Exploring a minibinder against a Thalassolituus Toprim protein

The target is a Toprim domain-containing protein from Thalassolituus, or possibly one domain of it.

Target sequence: MKLPAEYKALVSAFDSLPGIGERAAGRMARWALNRAGGDELAQALQSALLSIRPCERCQIYISEDHCSVCDDLARGHEWLAVVAELEQAQILCDLGYSGQLFVLHGVLSPVAGVGPSQLPLAALQQRVSSIKPNTVYLLLTGSVEGDVTAQYLQRFLLDSHTLMQSFSDFIAQPMIGGAK

The site combines a helix bearing nonpolar and charged side chains with a neighboring stretch rich in proline and glycine. A 71-residue minibinder meets it with its first and third helices.

Starting binder: DEELEEQDRQLIEAMRKLMDAAAEQEDDPEQRERIRELFEEFERRPESKDVDFLKAFDALWDGYQELRRQQ

Modelled complex:
Amino acid sequence: MKLPAEYKALVSAFDSLPGIGERAAGRMARWALNRAGGDELAQALQSALLSIRPCERCQIYISEDHCSVCDDLARGHEWLAVVAELEQAQILCDLGYSGQLFVLHGVLSPVAGVGPSQLPLAALQQRVSSIKPNTVYLLLTGSVEGDVTAQYLQRFLLDSHTLMQSFSDFIAQPMIGGAK
Amino acid sequence: DEELEEQDRQLIEAMRKLMDAAAEQEDDPEQRERIRELFEEFERRPESKDVDFLKAFDALWDGYQELRRQQ
Repeated sequence: MKLPAEYKALVSAFDSLPGIGERAAGRMARWALNRAGGDELAQALQSALLSIRPCERCQIYISEDHCSVCDDLARGHEWLAVVAELEQAQILCDLGYSGQLFVLHGVLSPVAGVGPSQLPLAALQQRVSSIKPNTVYLLLTGSVEGDVTAQYLQRFLLDSHTLMQSFSDFIAQPMIGGAK
Repeated sequence: DEELEEQDRQLIEAMRKLMDAAAEQEDDPEQRERIRELFEEFERRPESKDVDFLKAFDALWDGYQELRRQQ
């Protein structure tokens, strides 16, 4: 049996997703082709790719020039929390963290092909230089990759006061910057 | 400068753990050895022990990515 090249390409695209193997990718491809959900997924993906970009200051996803974090006048500039993933920034906001945020969208990872040039380090340096926080919290420790990333960033931000901590330890404490 | 040297030592140790983990994930024994040799070469370089440490670190990363492309 010979299947269309487009089907094989679709399976391969899903197979490229982190944590998705060939069998799961095949199921996703067939779901997309057999259900109206496939059309909705395609439209959502296309719309997101056309309109969404990382904020040049904090790297959260925005679709307009206004950034809900960076342009929030209630946020202090005393603390900058650096997190690996967008969900961590959302958790900090939900818990009442009132300082500045920066999202790396990754950690240094040989297996993922993420080196220093794949992280938004120029944006991070510019953000630190612009707001001049008293403390940069590197909320990255607790894994081998996160530990290397935290150590690298401490060296990269040599002119700044940095503190390394795991994300989970940070959110378990009374919030720095005015939250419980 | 002593704080800088301690930071560099801590980064080298963290990097060693990371490169060991990466090498263990490699199924090909020859590729595992090449990864280890790349890091050992980095540790022996004079620049990995001075103020320009991040340049040496970035070069190590570029070397690792090149080894990955050969597959």

All structures and binding effects here come from computation, and none has been measured experimentally. Residues numbered above 100 belong to the target, and the others to the binder. Each round mutates the parent, meaning the best design so far, and only improvements are carried forward.

1. What do L4->R and W61->H do together? Computed binding goes down. R4 puts a positive charge near the target's R155, while H61 hydrogen-bonds to the G115 backbone but gives up tryptophan's contacts with L108, S109, P110 and P116. Repulsion and lost packing could each contribute.

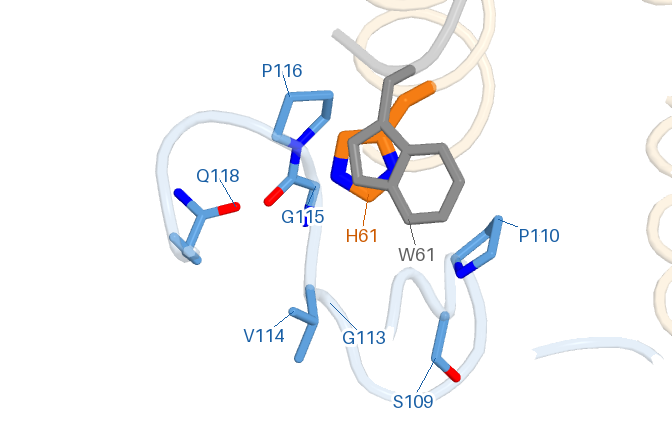
W61->H near target P110, G115 and P116, with the old side chain gray, the new one orange and target residues blue. Throughout, dashed lines are the polar contacts of just the one model drawn; some don't hold up in repeat predictions, and the text doesn't count them.

2. How does the binder take W61->T with Y64->D? It is predicted to bind far worse. In the parent, both rings lie against the target's P110, and small polar replacements probably cannot cover that surface. The variant cannot be placed reliably, so its contacts are unknown.

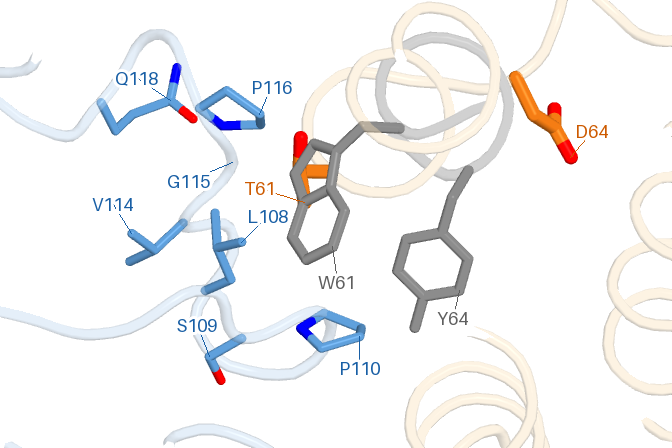
W61->T and Y64->D, laid onto the parent's pose beside target L108, P110 and P116.

3. What about F57->Y and D58->E in the third helix? The predicted effect is negative. Y57 keeps the target's Y152 and also reaches L108 and P116, but E58 finds no lasting partner. Losing D58's hydrogen bond to Y152 and its contact with P116 may outweigh the gain.

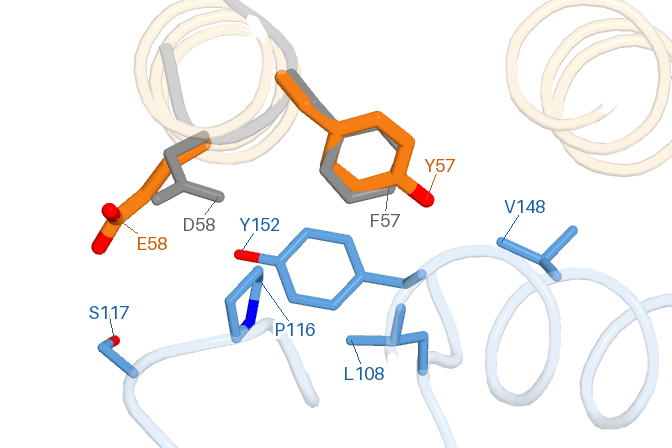
F57->Y and D58->E near target L108, P116 and Y152.

4. What follows from L11->Q alone? Computed binding goes down sharply. Leucine on the first helix rests against the target's Q151 and Y152, whereas glutamine leaves Y152 and hydrogen-bonds to R155. Binder L4, Q7 and D8 also lose contacts, suggesting that a nonpolar residue here helps seat the helix.

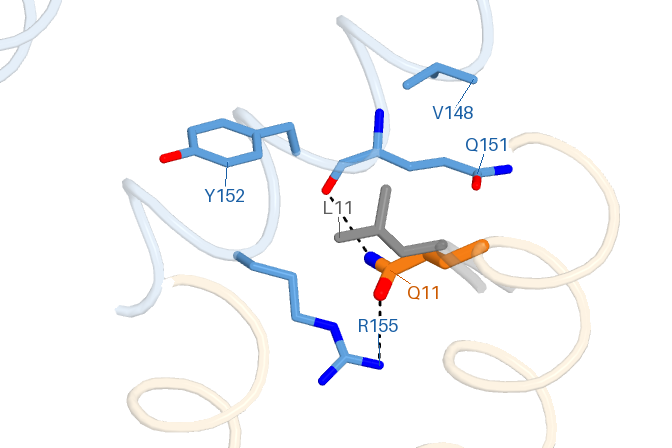
L11->Q among target Q151, Y152 and R155.

5. How does W61->F fare? The design is predicted to bind better and becomes the parent. Phenylalanine lets go of S109 and V114 but retains L108, P110, G115 and P116, and binder Q65 gains a hydrogen bond to the P110 backbone. The smaller ring may let the helix settle more comfortably.

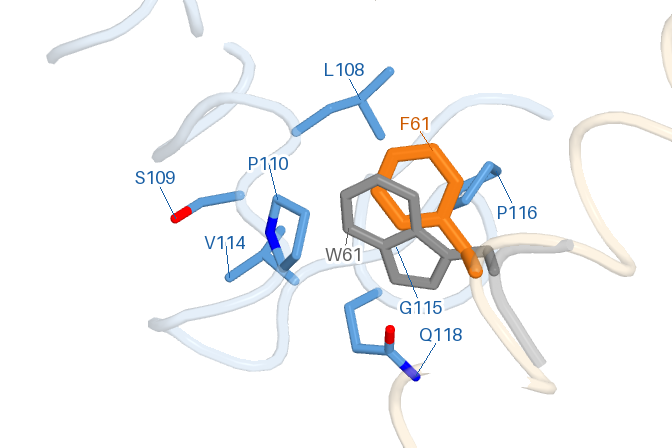
W61->F beside target L108, P110, G115 and P116.

6. What happens with L54->Y and D58->W? The predicted effect is strongly negative. Y54 hydrogen-bonds to the R155 backbone but loses leucine's contact with F156. W58 lies along G115, P116 and S117 without aspartate's bond to Y152. The added bulk may also displace binder F61, which loses L108.

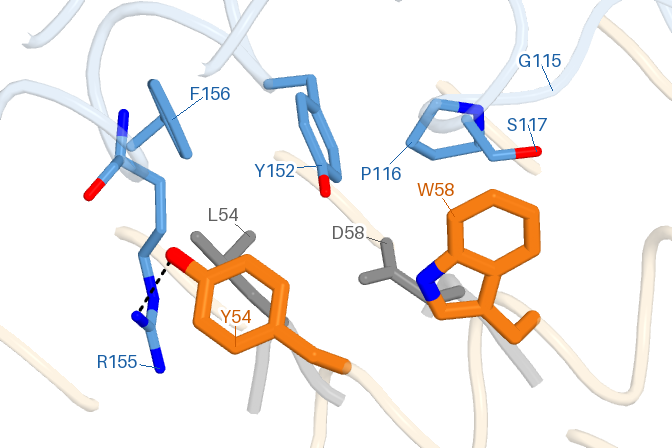
L54->Y and D58->W with target P116, Y152, R155 and F156.

7. Does L18->F change anything? Yes, computed binding goes down steeply. Both side chains touch the target's P110, V144 and E145, but the ring misses V148, and binder L54 loses F156. Leucine's branched shape appears to fit this spot better than a flat ring.

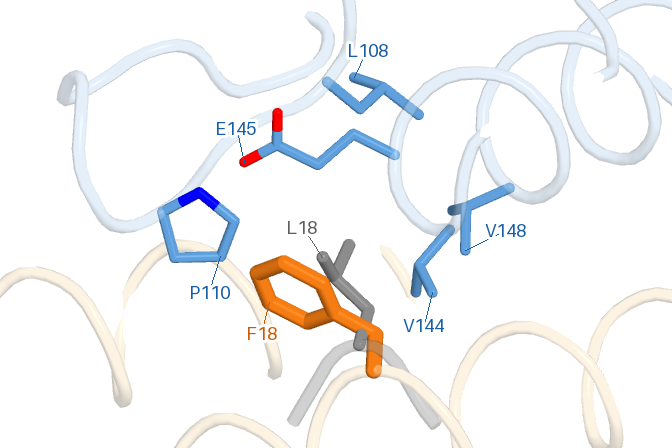
L18->F near target P110, V144, E145 and V148.

8. What comes of Q7->L with Q10->D? The predicted effect is positive, and both mutations join the parent. L7 keeps glutamine's contact with Q154 and adds R155, plausibly using the nonpolar stems of those side chains. Position 10 only grazes Q151 before and after, and binder D58 now rests against Y152. Neither mutation can be credited separately.

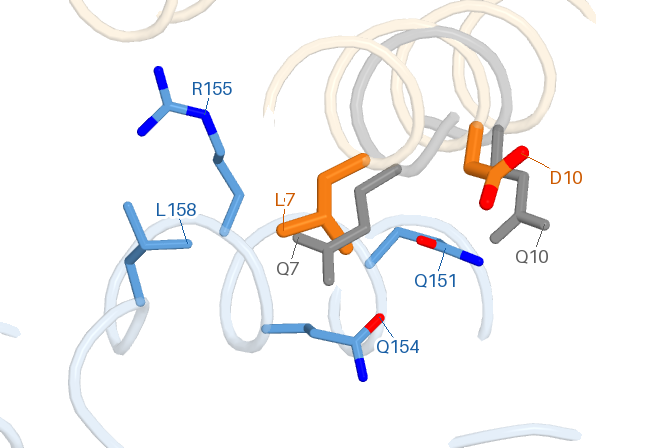
Q7->L and Q10->D beside target Q151, Q154 and R155.

9. And if D10->Q is paired with F53->E? This variant is predicted to bind worse. Both positions stay peripheral, with Q10 brushing Q151 and Q154, and E53 skimming R155 as phenylalanine does. Small gains and losses elsewhere offer no clear explanation.

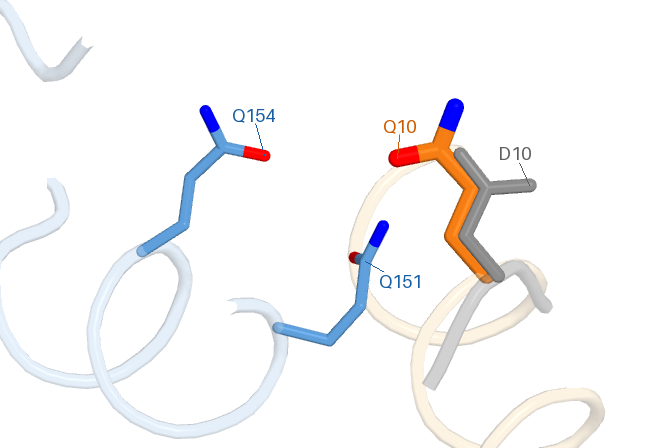
D10->Q near target Q151 and Q154.

10. Where do A14->V and F61->L lead? Computed binding goes far down. V14 extends alanine's reach from V148 to D147 and Q151, but L61 retains only P116, and binder Q65 shifts its hydrogen bond from the backbone of P110 to that of G113. Loss of the ring is a plausible cause, though valine may contribute.

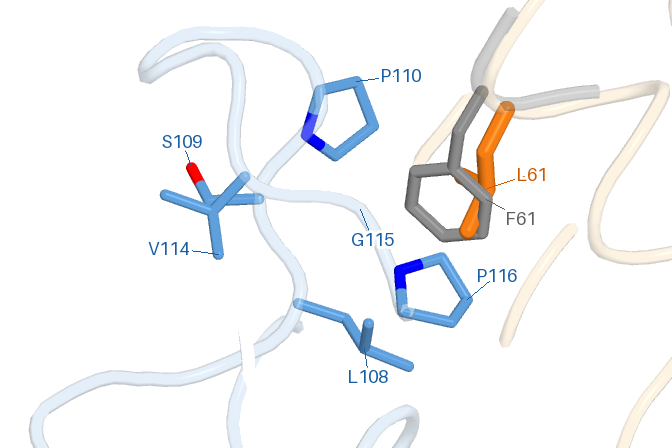
F61->L beside target L108, P110 and P116.

11. What is the result of L4->R with F61->H? The predicted effect is large and negative. R4 keeps leucine's neighbors, R155 and L158, but brings like charges together. H61 moves toward G113 and V114, abandoning L108, P110 and P116. As in round 1, either change could be responsible.

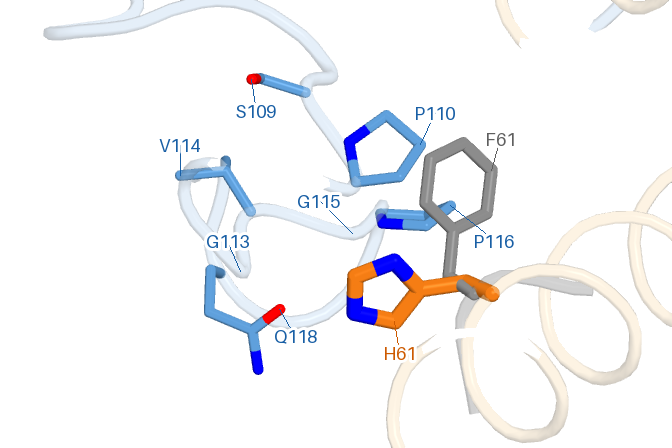
F61->H near target P110, G113, V114 and G115.

12. How do L11->I and L18->W perform? The variant is predicted to bind much worse, and no dependable model of its complex emerges. The parent's leucines sit against the target helix, L11 at Q151 and Y152, and L18 around V148. Tryptophan may fit poorly, in line with round 7, but isoleucine's share is unknown.

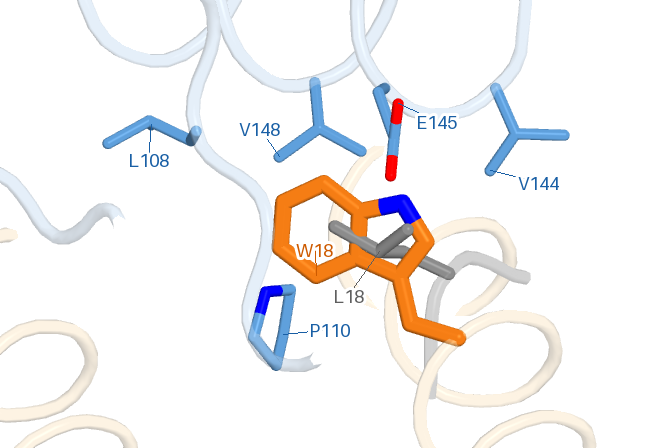
L18->W with target P110, V144, E145 and V148.

13. What do Q25->N and F61->M bring? Computed binding goes down a long way. N25 loses glutamine's faint contact with V111, while M61 holds P110 and P116 but not L108 or G115. A flexible chain may cover this patch less well than a ring.

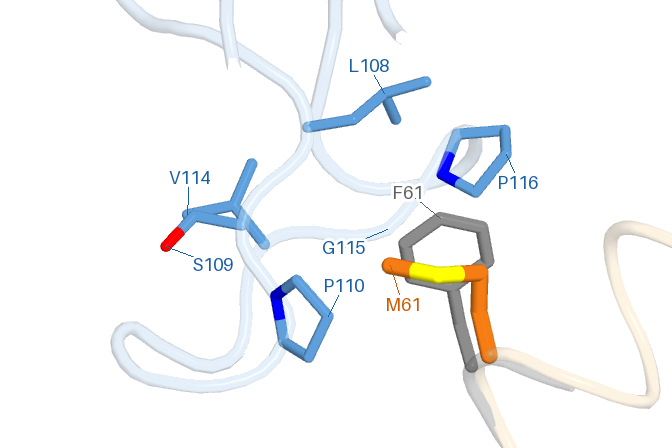
F61->M among target L108, P110, G115 and P116.

14. What if L4->E accompanies A22->I? Computed binding goes up, making this the new parent. E4 preserves the contacts with R155 and L158 and adds a salt bridge to R155. I22 nestles against P110 and V111, where alanine merely skims V111. Charge pairing and added nonpolar contact could both help.

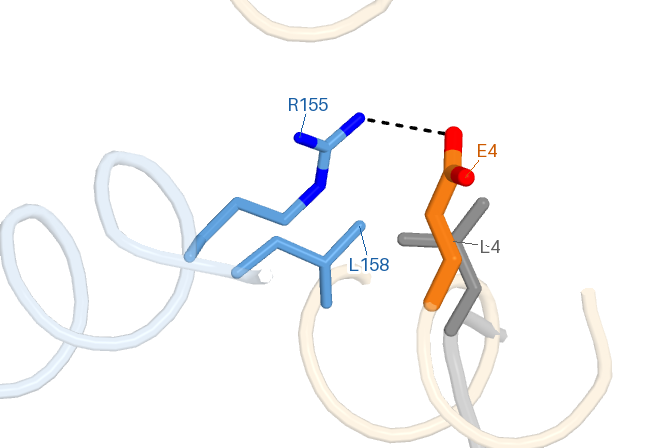
L4->E beside target R155 and L158.

15. How does the parent respond to D8->R and F61->Y? The predicted effect is strongly negative. R8 forfeits aspartate's salt bridge to R155, and binder E4 and L7 lose packing there too. Y61 hydrogen-bonds to the backbones of G113 and G115 but leaves L108 and P116. The new bonds apparently cannot offset these losses.

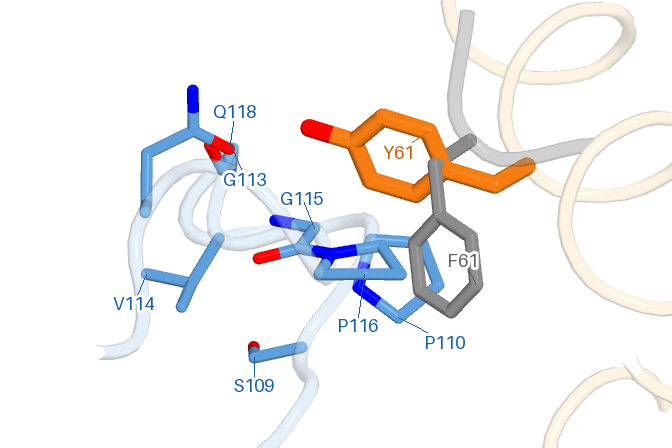
F61->Y near target P110, G113, V114 and G115.

16. What about D58->E together with F61->I? The design is predicted to bind far worse. The longer acid trades the hydrogen bond with Y152 for bonds to S117. I61 touches P110, G113 and V114 but loses L108, G115 and P116. Both changes may draw the third helix from its preferred position.

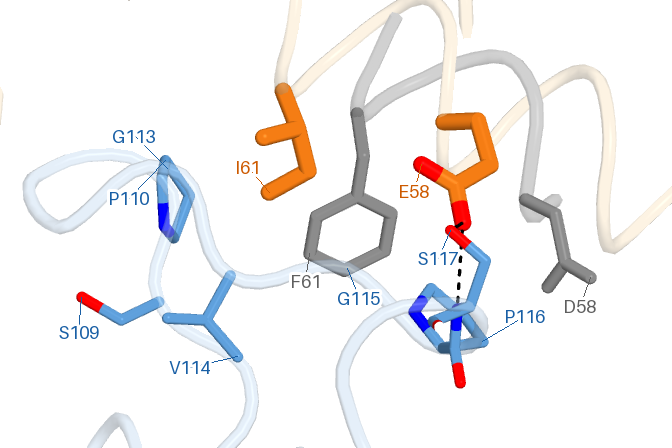
F61->I and D58->E with target P110, V114, P116 and S117.

17. What effect do D8->S and F53->T have? Computed binding goes down. Serine hydrogen-bonds to R155 but lacks the charge for a salt bridge, and position 53 still hardly reaches that arginine. Binder D58 also loses P116 and its bond to Y152, which may add to the cost.

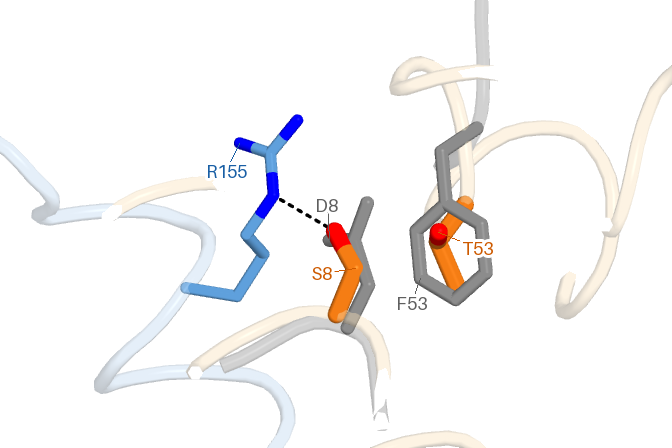
D8->S and F53->T around target R155.

18. How does L54->F compare with the parent? It is predicted to bind worse. The ring meets the same Y152, R155 and F156 as leucine, but binder D58 loses both its hydrogen bond and its packing with Y152. Extra bulk at position 54 may disturb that neighboring interaction.

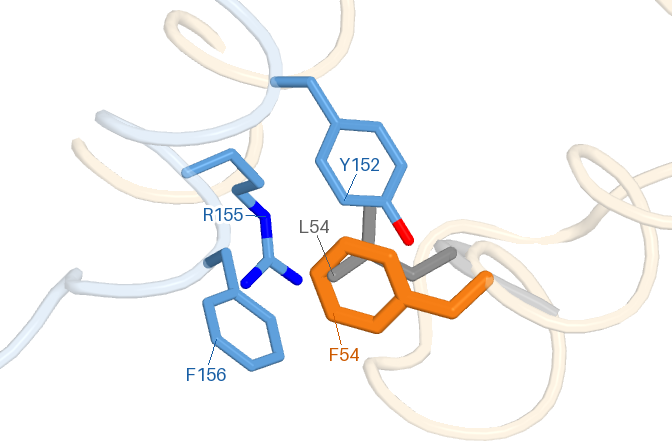
L54->F beside target Y152, R155 and F156.

The best design comes from round 14 and carries L4->E, Q7->L, Q10->D, A22->I and W61->F. It is predicted to bind far better than the start, with a confidently modelled interface.

Final binder: DEEEEELDRDLIEAMRKLMDAIAEQEDDPEQRERIRELFEEFERRPESKDVDFLKAFDALFDGYQELRRQQ

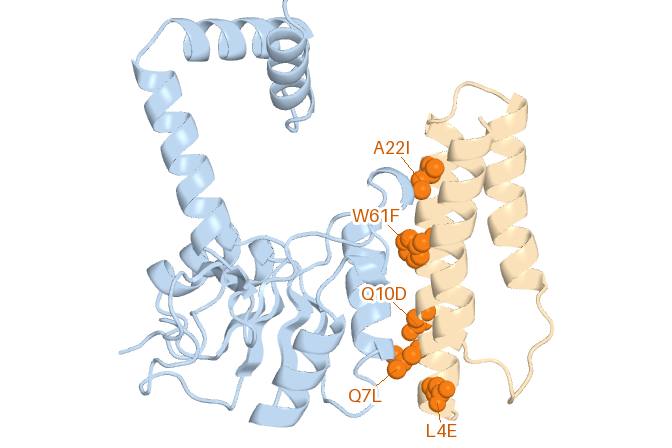
The final complex, with the target pale blue, the binder pale orange and side chains that differ from the start as orange spheres.

On the binder's first helix, the predictions favor acidic residues at 4 and 8 to pair with the target's R155, and leucine at 7 alongside them. They also favor leucine at 11 against Q151 and Y152, leucine at 18 between P110 and V148, and isoleucine at 22 against P110 and V111. The evidence for positions 4, 7, 8 and 22 comes only from paired mutations.

On the third helix, they favor leucine at 54 against Y152 and F156, aspartate at 58 to hydrogen-bond with Y152, and phenylalanine at 61 to span L108, P110, G115 and P116, with Y64 and Q65 meeting P110 nearby.

The predictions argue against positive charge near R155, glutamine at 11 and aromatic rings at 18 or 54. Polar or non-aromatic replacements at 61 also look unfavorable, though each comes with a second mutation. A new hydrogen bond seldom seems to repay the loss of well-fitted nonpolar contact at this site.